Mutating a minibinder against 2-hydroxymuconate tautomerase

The target was a 2-hydroxymuconate tautomerase from Pseudomonadota, and the binder was a 90-residue miniprotein. All structures and binding effects described here were computed, and none was measured.

Target sequence: MPFIECHIATGLSVARKQQLIRDVIDVTNKSIGSDPKIINVLLVEHAEANMSISGRIHGEAASTERTPAVS

Starting binder: HVEPLDYERRPPDPEGSPVIKAVFLAGNKLLWIAVYPEEDPKVEGYEILVLEMDRKTMKAYLEPEPIRVKTLDEAEEKIKELLEEWEAAQ

Structure prediction before any mutation:
Amino acid sequence: MPFIECHIATGLSVARKQQLIRDVIDVTNKSIGSDPKIINVLLVEHAEANMSISGRIHGEAASTERTPAVS
Amino acid sequence: HVEPLDYERRPPDPEGSPVIKAVFLAGNKLLWIAVYPEEDPKVEGYEILVLEMDRKTMKAYLEPEPIRVKTLDEAEEKIKELLEEWEAAQ
């Protein structure tokens, strides 16, 4: 009985979270073969102040929007 | 070696479903990338969400800041970049 622990930042809409849960279930079914009815997904929301991903620290003066991926 | 599990590009729908969904597998790790229209109606463009799952530990992590692009062609270019970076890190 798979139990996927999915760590995300707070701030996603309910619709985005529902779609994320659906996609995690689907991907787990396709990659492991588990019945979707027994796949458990837990979204663990974190304040961005509690996390550093890819070397970023939220709340520091260096926080800016990403530059668009234009060559 | 990276193996594509799913890749699809769809027209936008009224529900705000992802317009691109891409899933790649490398051993026990899985990369999921989804492209959505911006939720904020005042902002044009698309947000790219990136999640990695480890199928051994059953833990997944979503990149906390979505990547923003203005067109779907830019989104697909970014997906290629993300995949190359992810593949090199495996």

In the starting model, the binder's fifth strand (M58 to L62) ran alongside a target strand, forming backbone hydrogen bonds to target E5 and H7. The binder's sheet also lay against a target helix. Binder V23, L30 and W32 covered the patch around target L20 and V27, while binder Y36, P37, E39, E47 and L49 surrounded target R16. Mutations below always refer to the binder, and each mutant was made from, and compared with, the best design so far, called the parent sequence.

Mutant 1. With E74D and E81R, the predicted affinity for the target stayed about where it was. Both positions lay on the binder's helix and made no lasting contact with the target before or after, which probably explains why even a charge reversal mattered so little. The parent sequence was kept.

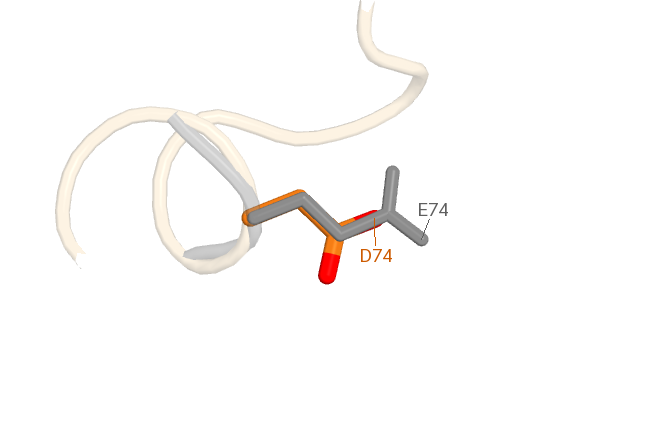
E74D, with the old binder overlaid on the new pose and no target residue near enough to draw; close-ups show old side chains in gray, new ones in orange and target residues in blue. These views use one predicted model apiece and draw its polar contacts as dashes; the text goes by what most predictions agree on, which may be fewer bonds.

Mutant 2. Here E39W, L51F and E81W were examined, and modelled binding was diminished. Loop residue E39 had hydrogen-bonded to target S13 and rested against target R16, whereas tryptophan only grazed R16. On the fourth strand, F51 filled more space against target C6, L20 and V24 than leucine had, but binder M58 lost touch with target I32. W81 stayed clear of the interface. Either the lost polar contact or crowding by the new ring could have been responsible, and the mutant was dropped.

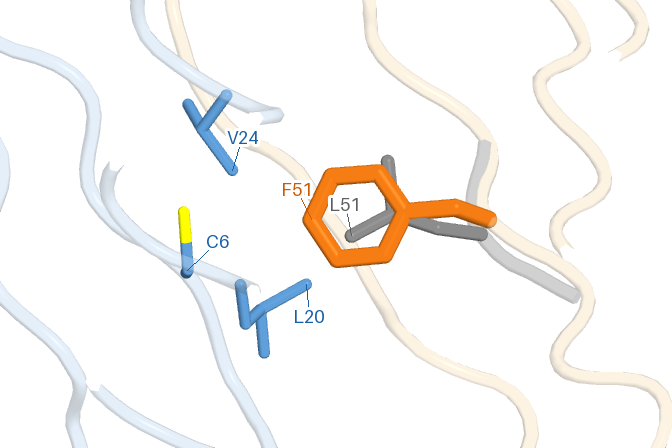
L51F with target C6, L20 and V24.

Mutant 3. For Y61F, L62V and K78F, predicted binding was essentially unaffected. On the fifth strand, F61 lay against target H7 as tyrosine had, and V62 preserved both the backbone bond to H7 and the contact with target I8. These conservative replacements seemed able to do the same jobs. F78, on the helix, reached target P68 without net benefit, so the parent sequence stood.

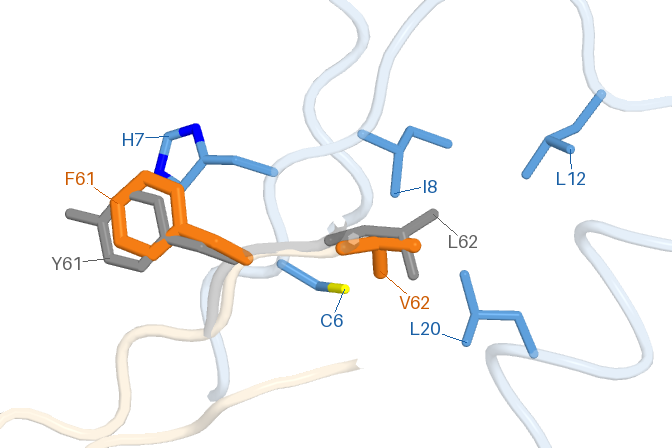
L62V and Y61F with target C6, H7, I8, L12 and L20.

Mutant 4. Following M53T, the target was predicted to be bound less well than by the parent sequence. Methionine had reached from the fourth strand to target I4. The shorter, more polar threonine made no lasting contact, and binder M58 also slipped off target I32. This lone mutation suggested that the hydrophobic patch needed a long nonpolar side chain here, and M53 was retained.

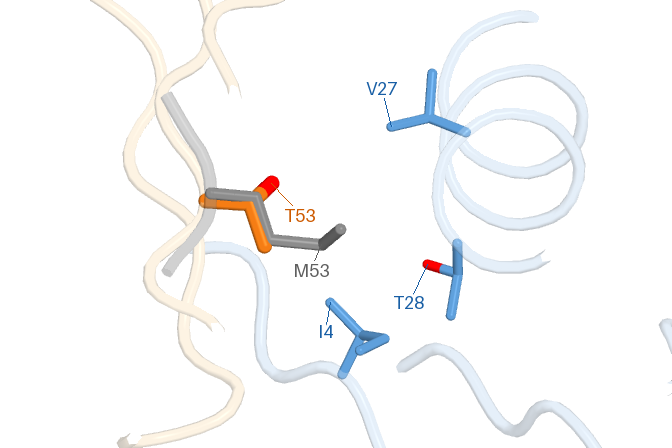
M53T with target I4, V27 and T28.

Mutant 5. Once Y36R and M58G were made, the binder was predicted to grip the target more tightly. On the third strand, Y36 had leaned on target R16 and Q19; arginine kept the R16 contact, although it brought two positive charges together. G58 held the backbone bond to target E5 but gave up methionine's contacts with target I4 and I32. Elsewhere, binder E63 settled against target I53. These contacts did not readily explain the gain. Both mutations entered the parent sequence.

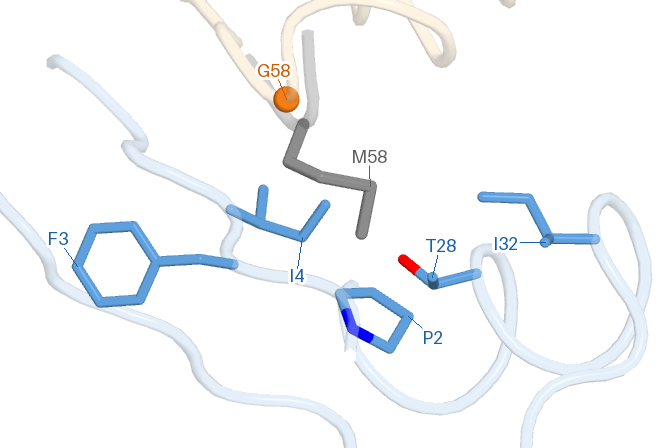
M58G with target P2, F3, I4, T28 and I32.

Mutant 6. Given K21E and P64L, the variant was expected to roughly equal the parent sequence in binding. Reversing the charge on the second strand traded a salt bridge with target D23 for one with target K30, at the price of sitting near the acidic target D26. In the loop, L64 touched target M51 and I53 where proline had touched E48 and I53. Binder R36 picked up a salt bridge to target D23, while binder E63 lost one to target R56. Gains and losses may have cancelled, and neither mutation was kept.

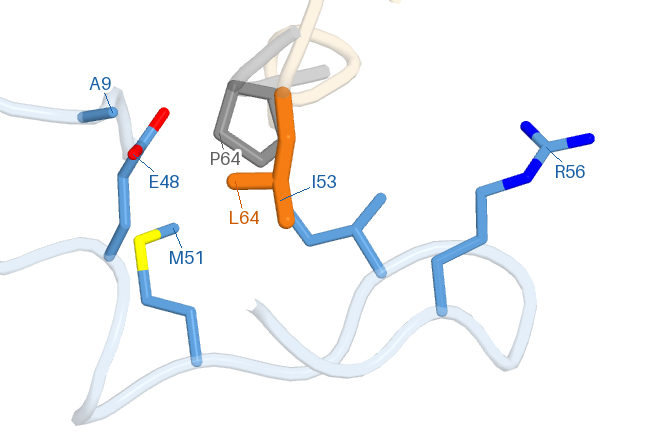
P64L with target A9, E48, M51, I53 and R56.

Mutant 7. With R55Y, G58R and L62P, the predicted affinity fell sharply, and no reliable pose emerged. Loop residue R55 had hydrogen-bonded to the backbone of target S31, while G58 and L62 had paired with the target strand. Proline lacks an amide hydrogen and fits poorly in strands, making it a plausible culprit, though the other mutations could have contributed. The mutant was discarded.

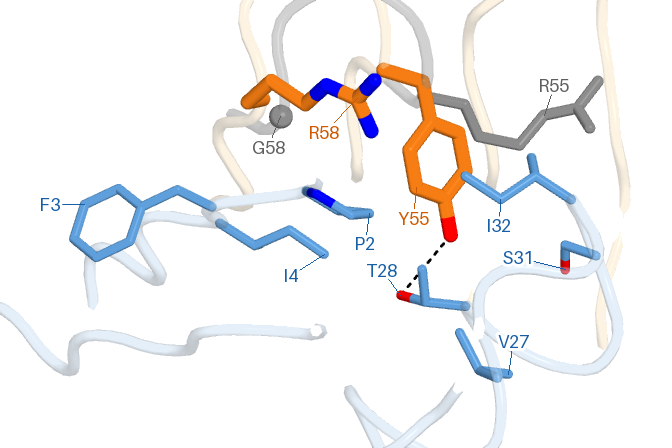
R55Y and G58R with target P2, F3, I4, V27, T28, S31 and I32.

Mutant 8. Here W32A, E47D and L49F were tested, and computed binding was greatly diminished. The third-strand tryptophan had covered target L20, D23 and V27, of which alanine reached only V27. On the fourth strand, D47 formed a salt bridge with target R16, which E47 had only brushed in this parent sequence, and F49 pressed against the same arginine. Lost hydrophobic cover or added bulk beside R16 might have outweighed the salt bridge. The parent sequence was unchanged.

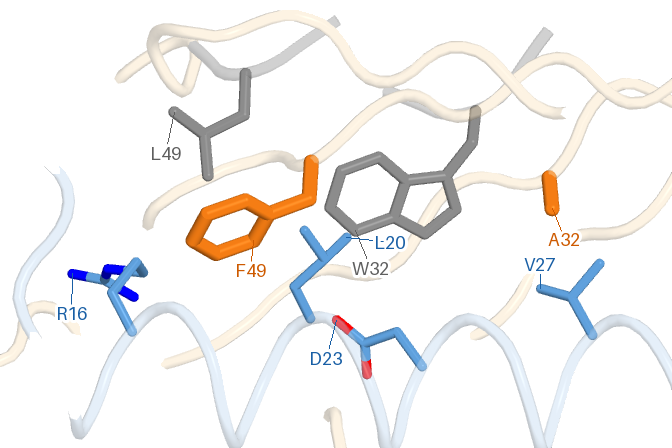
W32A and L49F with target R16, L20, D23 and V27.

Mutant 9. In the case of W32A, E47D and G58M, predicted binding improved. A32 again touched only target V27, and D47 again paired with target R16. The restored M58 lay against target P2 and I4 while keeping its backbone bond to target E5. Since W32A and E47D were shared with mutant 8, the difference came from leaving L49 alone, restoring methionine, or both. A large loss therefore need not condemn every mutation involved. All three were carried forward.

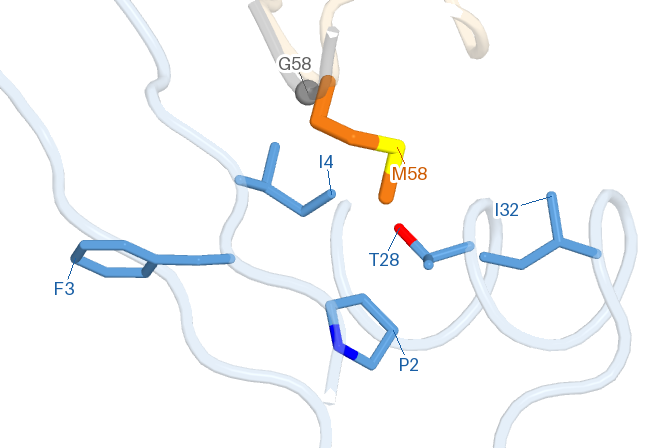
G58M with target P2, F3, I4, T28 and I32.

Mutant 10. Following D47L and E65L, the target was bound far more weakly in the prediction. L47 could not replace aspartate's salt bridge to target R16, and binder P37 lost its backbone hydrogen bond to that arginine, although binder E39 took up a salt bridge with it. In the loop, L65 removed a like-charge pairing with target E48 but made little contact. Disruption around R16 seemed the likelier cause, and both mutations were dropped.

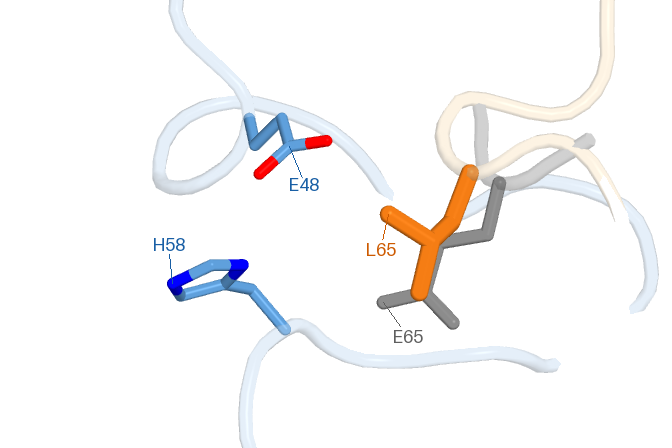
E65L with target E48 and H58.

Mutant 11. Once R36A, A60G and Y61E were introduced, the modelled grip became much looser and the pose shifted. A36 lost arginine's contacts, including the salt bridge to target D23. G60 bonded to the backbone of target F3 and E5 instead of E5 and H7, suggesting that the strands had slid out of register. E61 exchanged tyrosine's packing on target H7 and I53 for a place near the like-charged target E5. Any of these could have hurt, and none was kept.

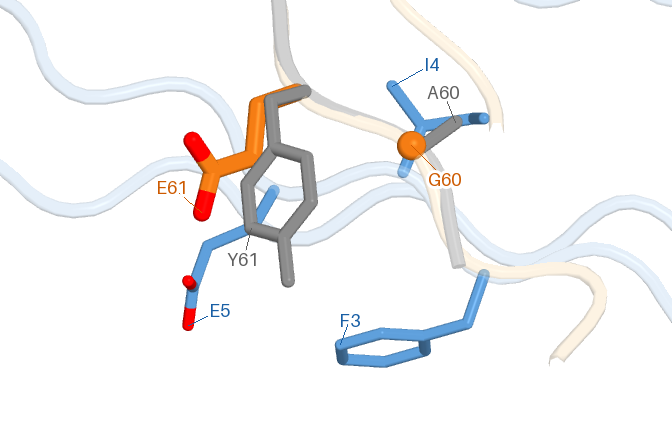
A60G and Y61E with target F3, I4 and E5, the old binder overlaid on the new pose.

Mutant 12. Given L62D alone, the variant was expected to fall far short of the parent sequence, and it could not be placed on the target with confidence. Leucine had nestled against target I8 and L20. Burying a carboxylate among such nonpolar groups is costly, and aspartate also favors strands poorly, so both packing and strand pairing probably suffered. L62 stayed.

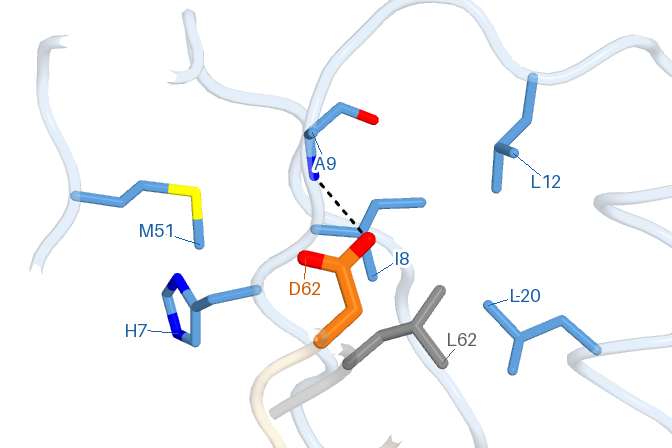
L62D with target H7, I8, A9, L12, L20 and M51.

Mutant 13. With L62F, the computed affinity dropped steeply. Phenylalanine kept the backbone bond to target H7 and touched target L12 as well as I8 and L20. However, binder V23 came away from target V27, and binder P37 lost its bond to target R16. Since valine had been tolerated in mutant 3, the ring was probably too bulky, gaining local contact while disturbing the wider fit. It was not adopted.

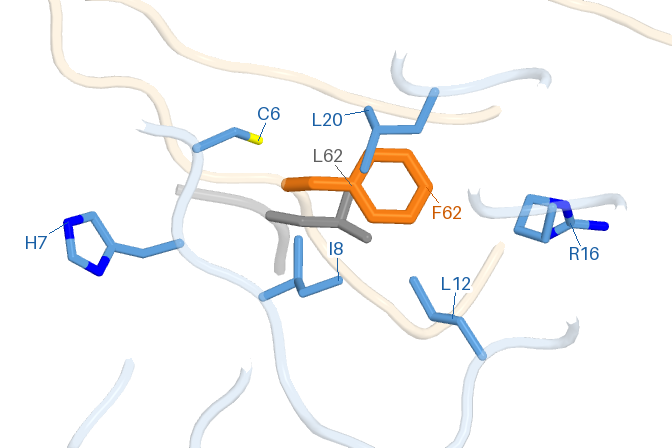
L62F with target C6, H7, I8, L12, R16 and L20.

Mutant 14. Here E52Y and E63L were examined together, and predicted binding was much reduced. Fourth-strand E52 had made no lasting contact, whereas tyrosine lay against target I53 and hydrogen-bonded to target S54. In the loop, L63 gave up glutamate's salt bridge to target R56. The pose shifted, separating binder R36 from target R16 and binder R55 from target I32, so the new contacts may have come at the expense of established ones. The parent sequence stood.

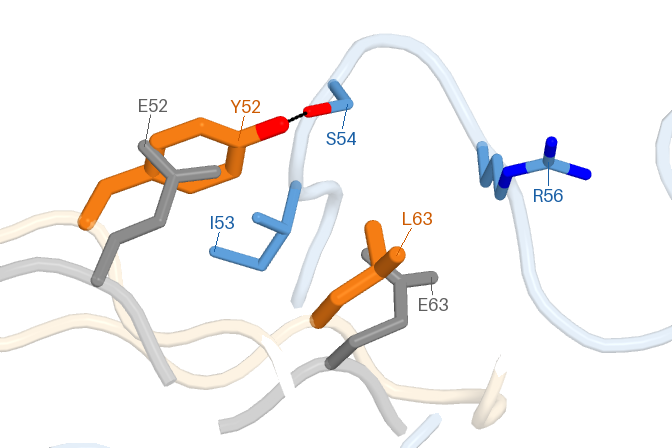
E63L and E52Y with target I53, S54 and R56.

Mutant 15. As for E63L by itself, modelled binding was about the same. The salt bridge to target R56 again disappeared, and leucine only skimmed target I53. That bridge thus appeared dispensable, pointing to E52Y, alone or in combination, as the trouble in mutant 14. E63 was retained.

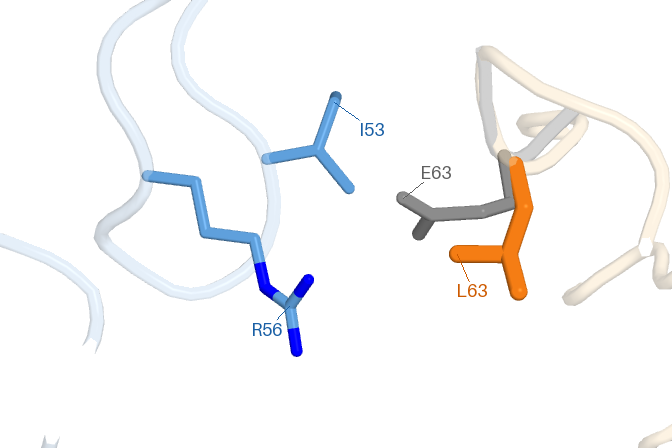
E63L with target I53 and R56.

Mutant 16. Following L30V, the target was predicted to be bound better than by the parent sequence. Leucine on the third strand had pressed against target S31, while valine only lightly touched S31 and V27. Meanwhile binder L51 gained contact with target V24, and binder M58 with target I32. The smaller, strand-favoring residue may have let the sheet settle closer to the target helix. L30V joined the parent sequence.

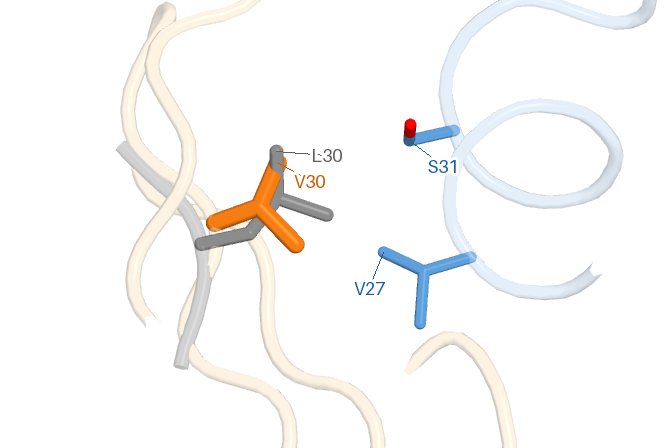
L30V with target V27 and S31.

Mutant 17. Once K21W and M58F were made, the binder was expected to hold the target about as tightly as before. W21 replaced lysine's salt bridge to target D26 with a hydrogen bond and spread over target D23, D26 and V27. F58 reproduced methionine's contacts with target P2, I4 and I32. Both sites apparently had room for aromatic rings, but with no net gain, neither mutation was kept.

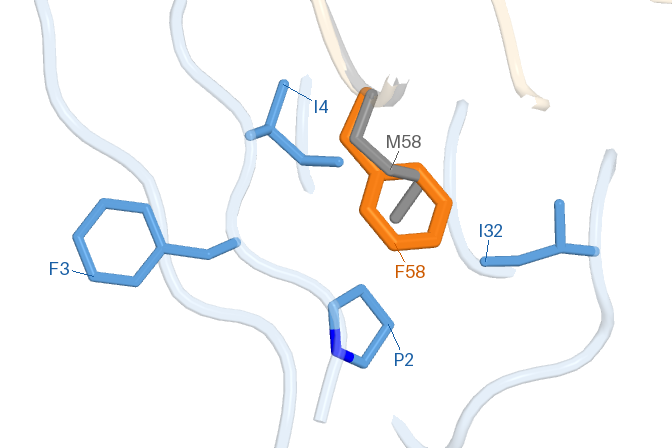
M58F with target P2, F3, I4 and I32.

Mutant 18. Given V23S, R36T and E39Y, the variant was expected to fall short of the parent sequence. On the second strand, S23 lost most of valine's contact with target V27. T36 lacked the salt bridge to target D23, and Y39 lacked the hydrogen bond to target S13. The binder's P37 backbone bond to target R16 also vanished. The cost may have been spread over these losses, and the mutant was set aside.

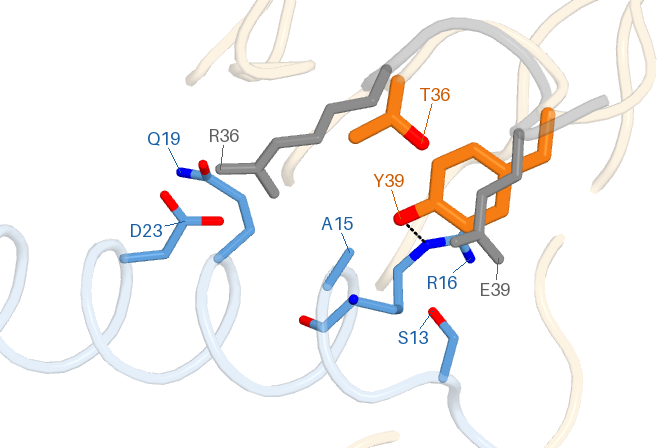
E39Y and R36T with target S13, A15, R16, Q19 and D23.

Mutant 19. With V30Y, E39S and L62F, the predicted affinity fell a long way, and the model gave no trustworthy pose. L62F had already been damaging alone and might have sufficed. Tyrosine also added bulk where a smaller residue had helped, and serine removed the carboxylate near target S13 and R16. None was carried forward.

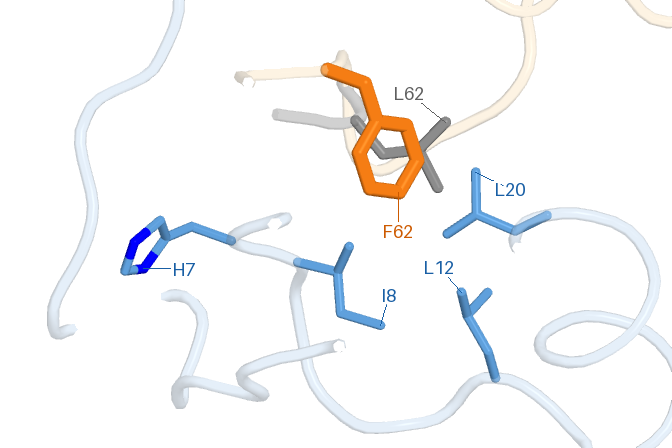
L62F with target H7, I8, L12 and L20.

The best design overall was mutant 16, which differed from the start by L30V, W32A, Y36R and E47D. It was predicted to bind far better than the starting binder, with a confidently modelled interface.

Final binder: HVEPLDYERRPPDPEGSPVIKAVFLAGNKVLAIAVRPEEDPKVEGYDILVLEMDRKTMKAYLEPEPIRVKTLDEAEEKIKELLEEWEAAQ

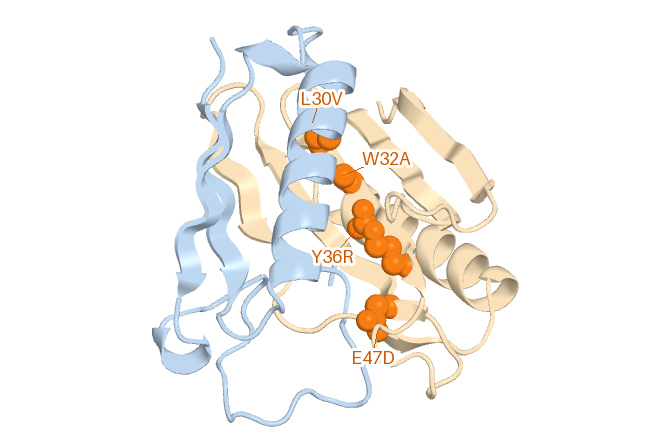
The final complex, with the target in pale blue, the binder in pale orange and the side chains that differ from the start as orange spheres.

The predictions favored a binder whose residues 58 to 62 paired in register with the target strand at E5 and H7. Along that strand they favored alanine at 60, an aromatic ring at 61 and a modest aliphatic side chain at 62, facing target I8 and L20. Target I4 was best served by long nonpolar residues, with methionine at binder position 53 and methionine or phenylalanine at 58, although glycine at 58 had featured in one improvement. Opposite target V27 and S31, the preferred design used small nonpolar residues: V23, V30 and A32.

The polar end of the interface centred on target R16, held by binder D47, E39 and the P37 backbone, with binder R36 reaching target D23. Mutants that removed those side chains all had weaker predicted binding, though none tested a removal alone.

The clearest things to avoid were aspartate or phenylalanine at binder position 62 and threonine at 53. Proline at 62, a glycine and glutamate pair at 60 and 61, and aromatic rings at 49 or 52 were suspect on less direct evidence. Overall, the predictions favored side chains sized to let the whole sheet sit against the target over larger ones that only added local contact.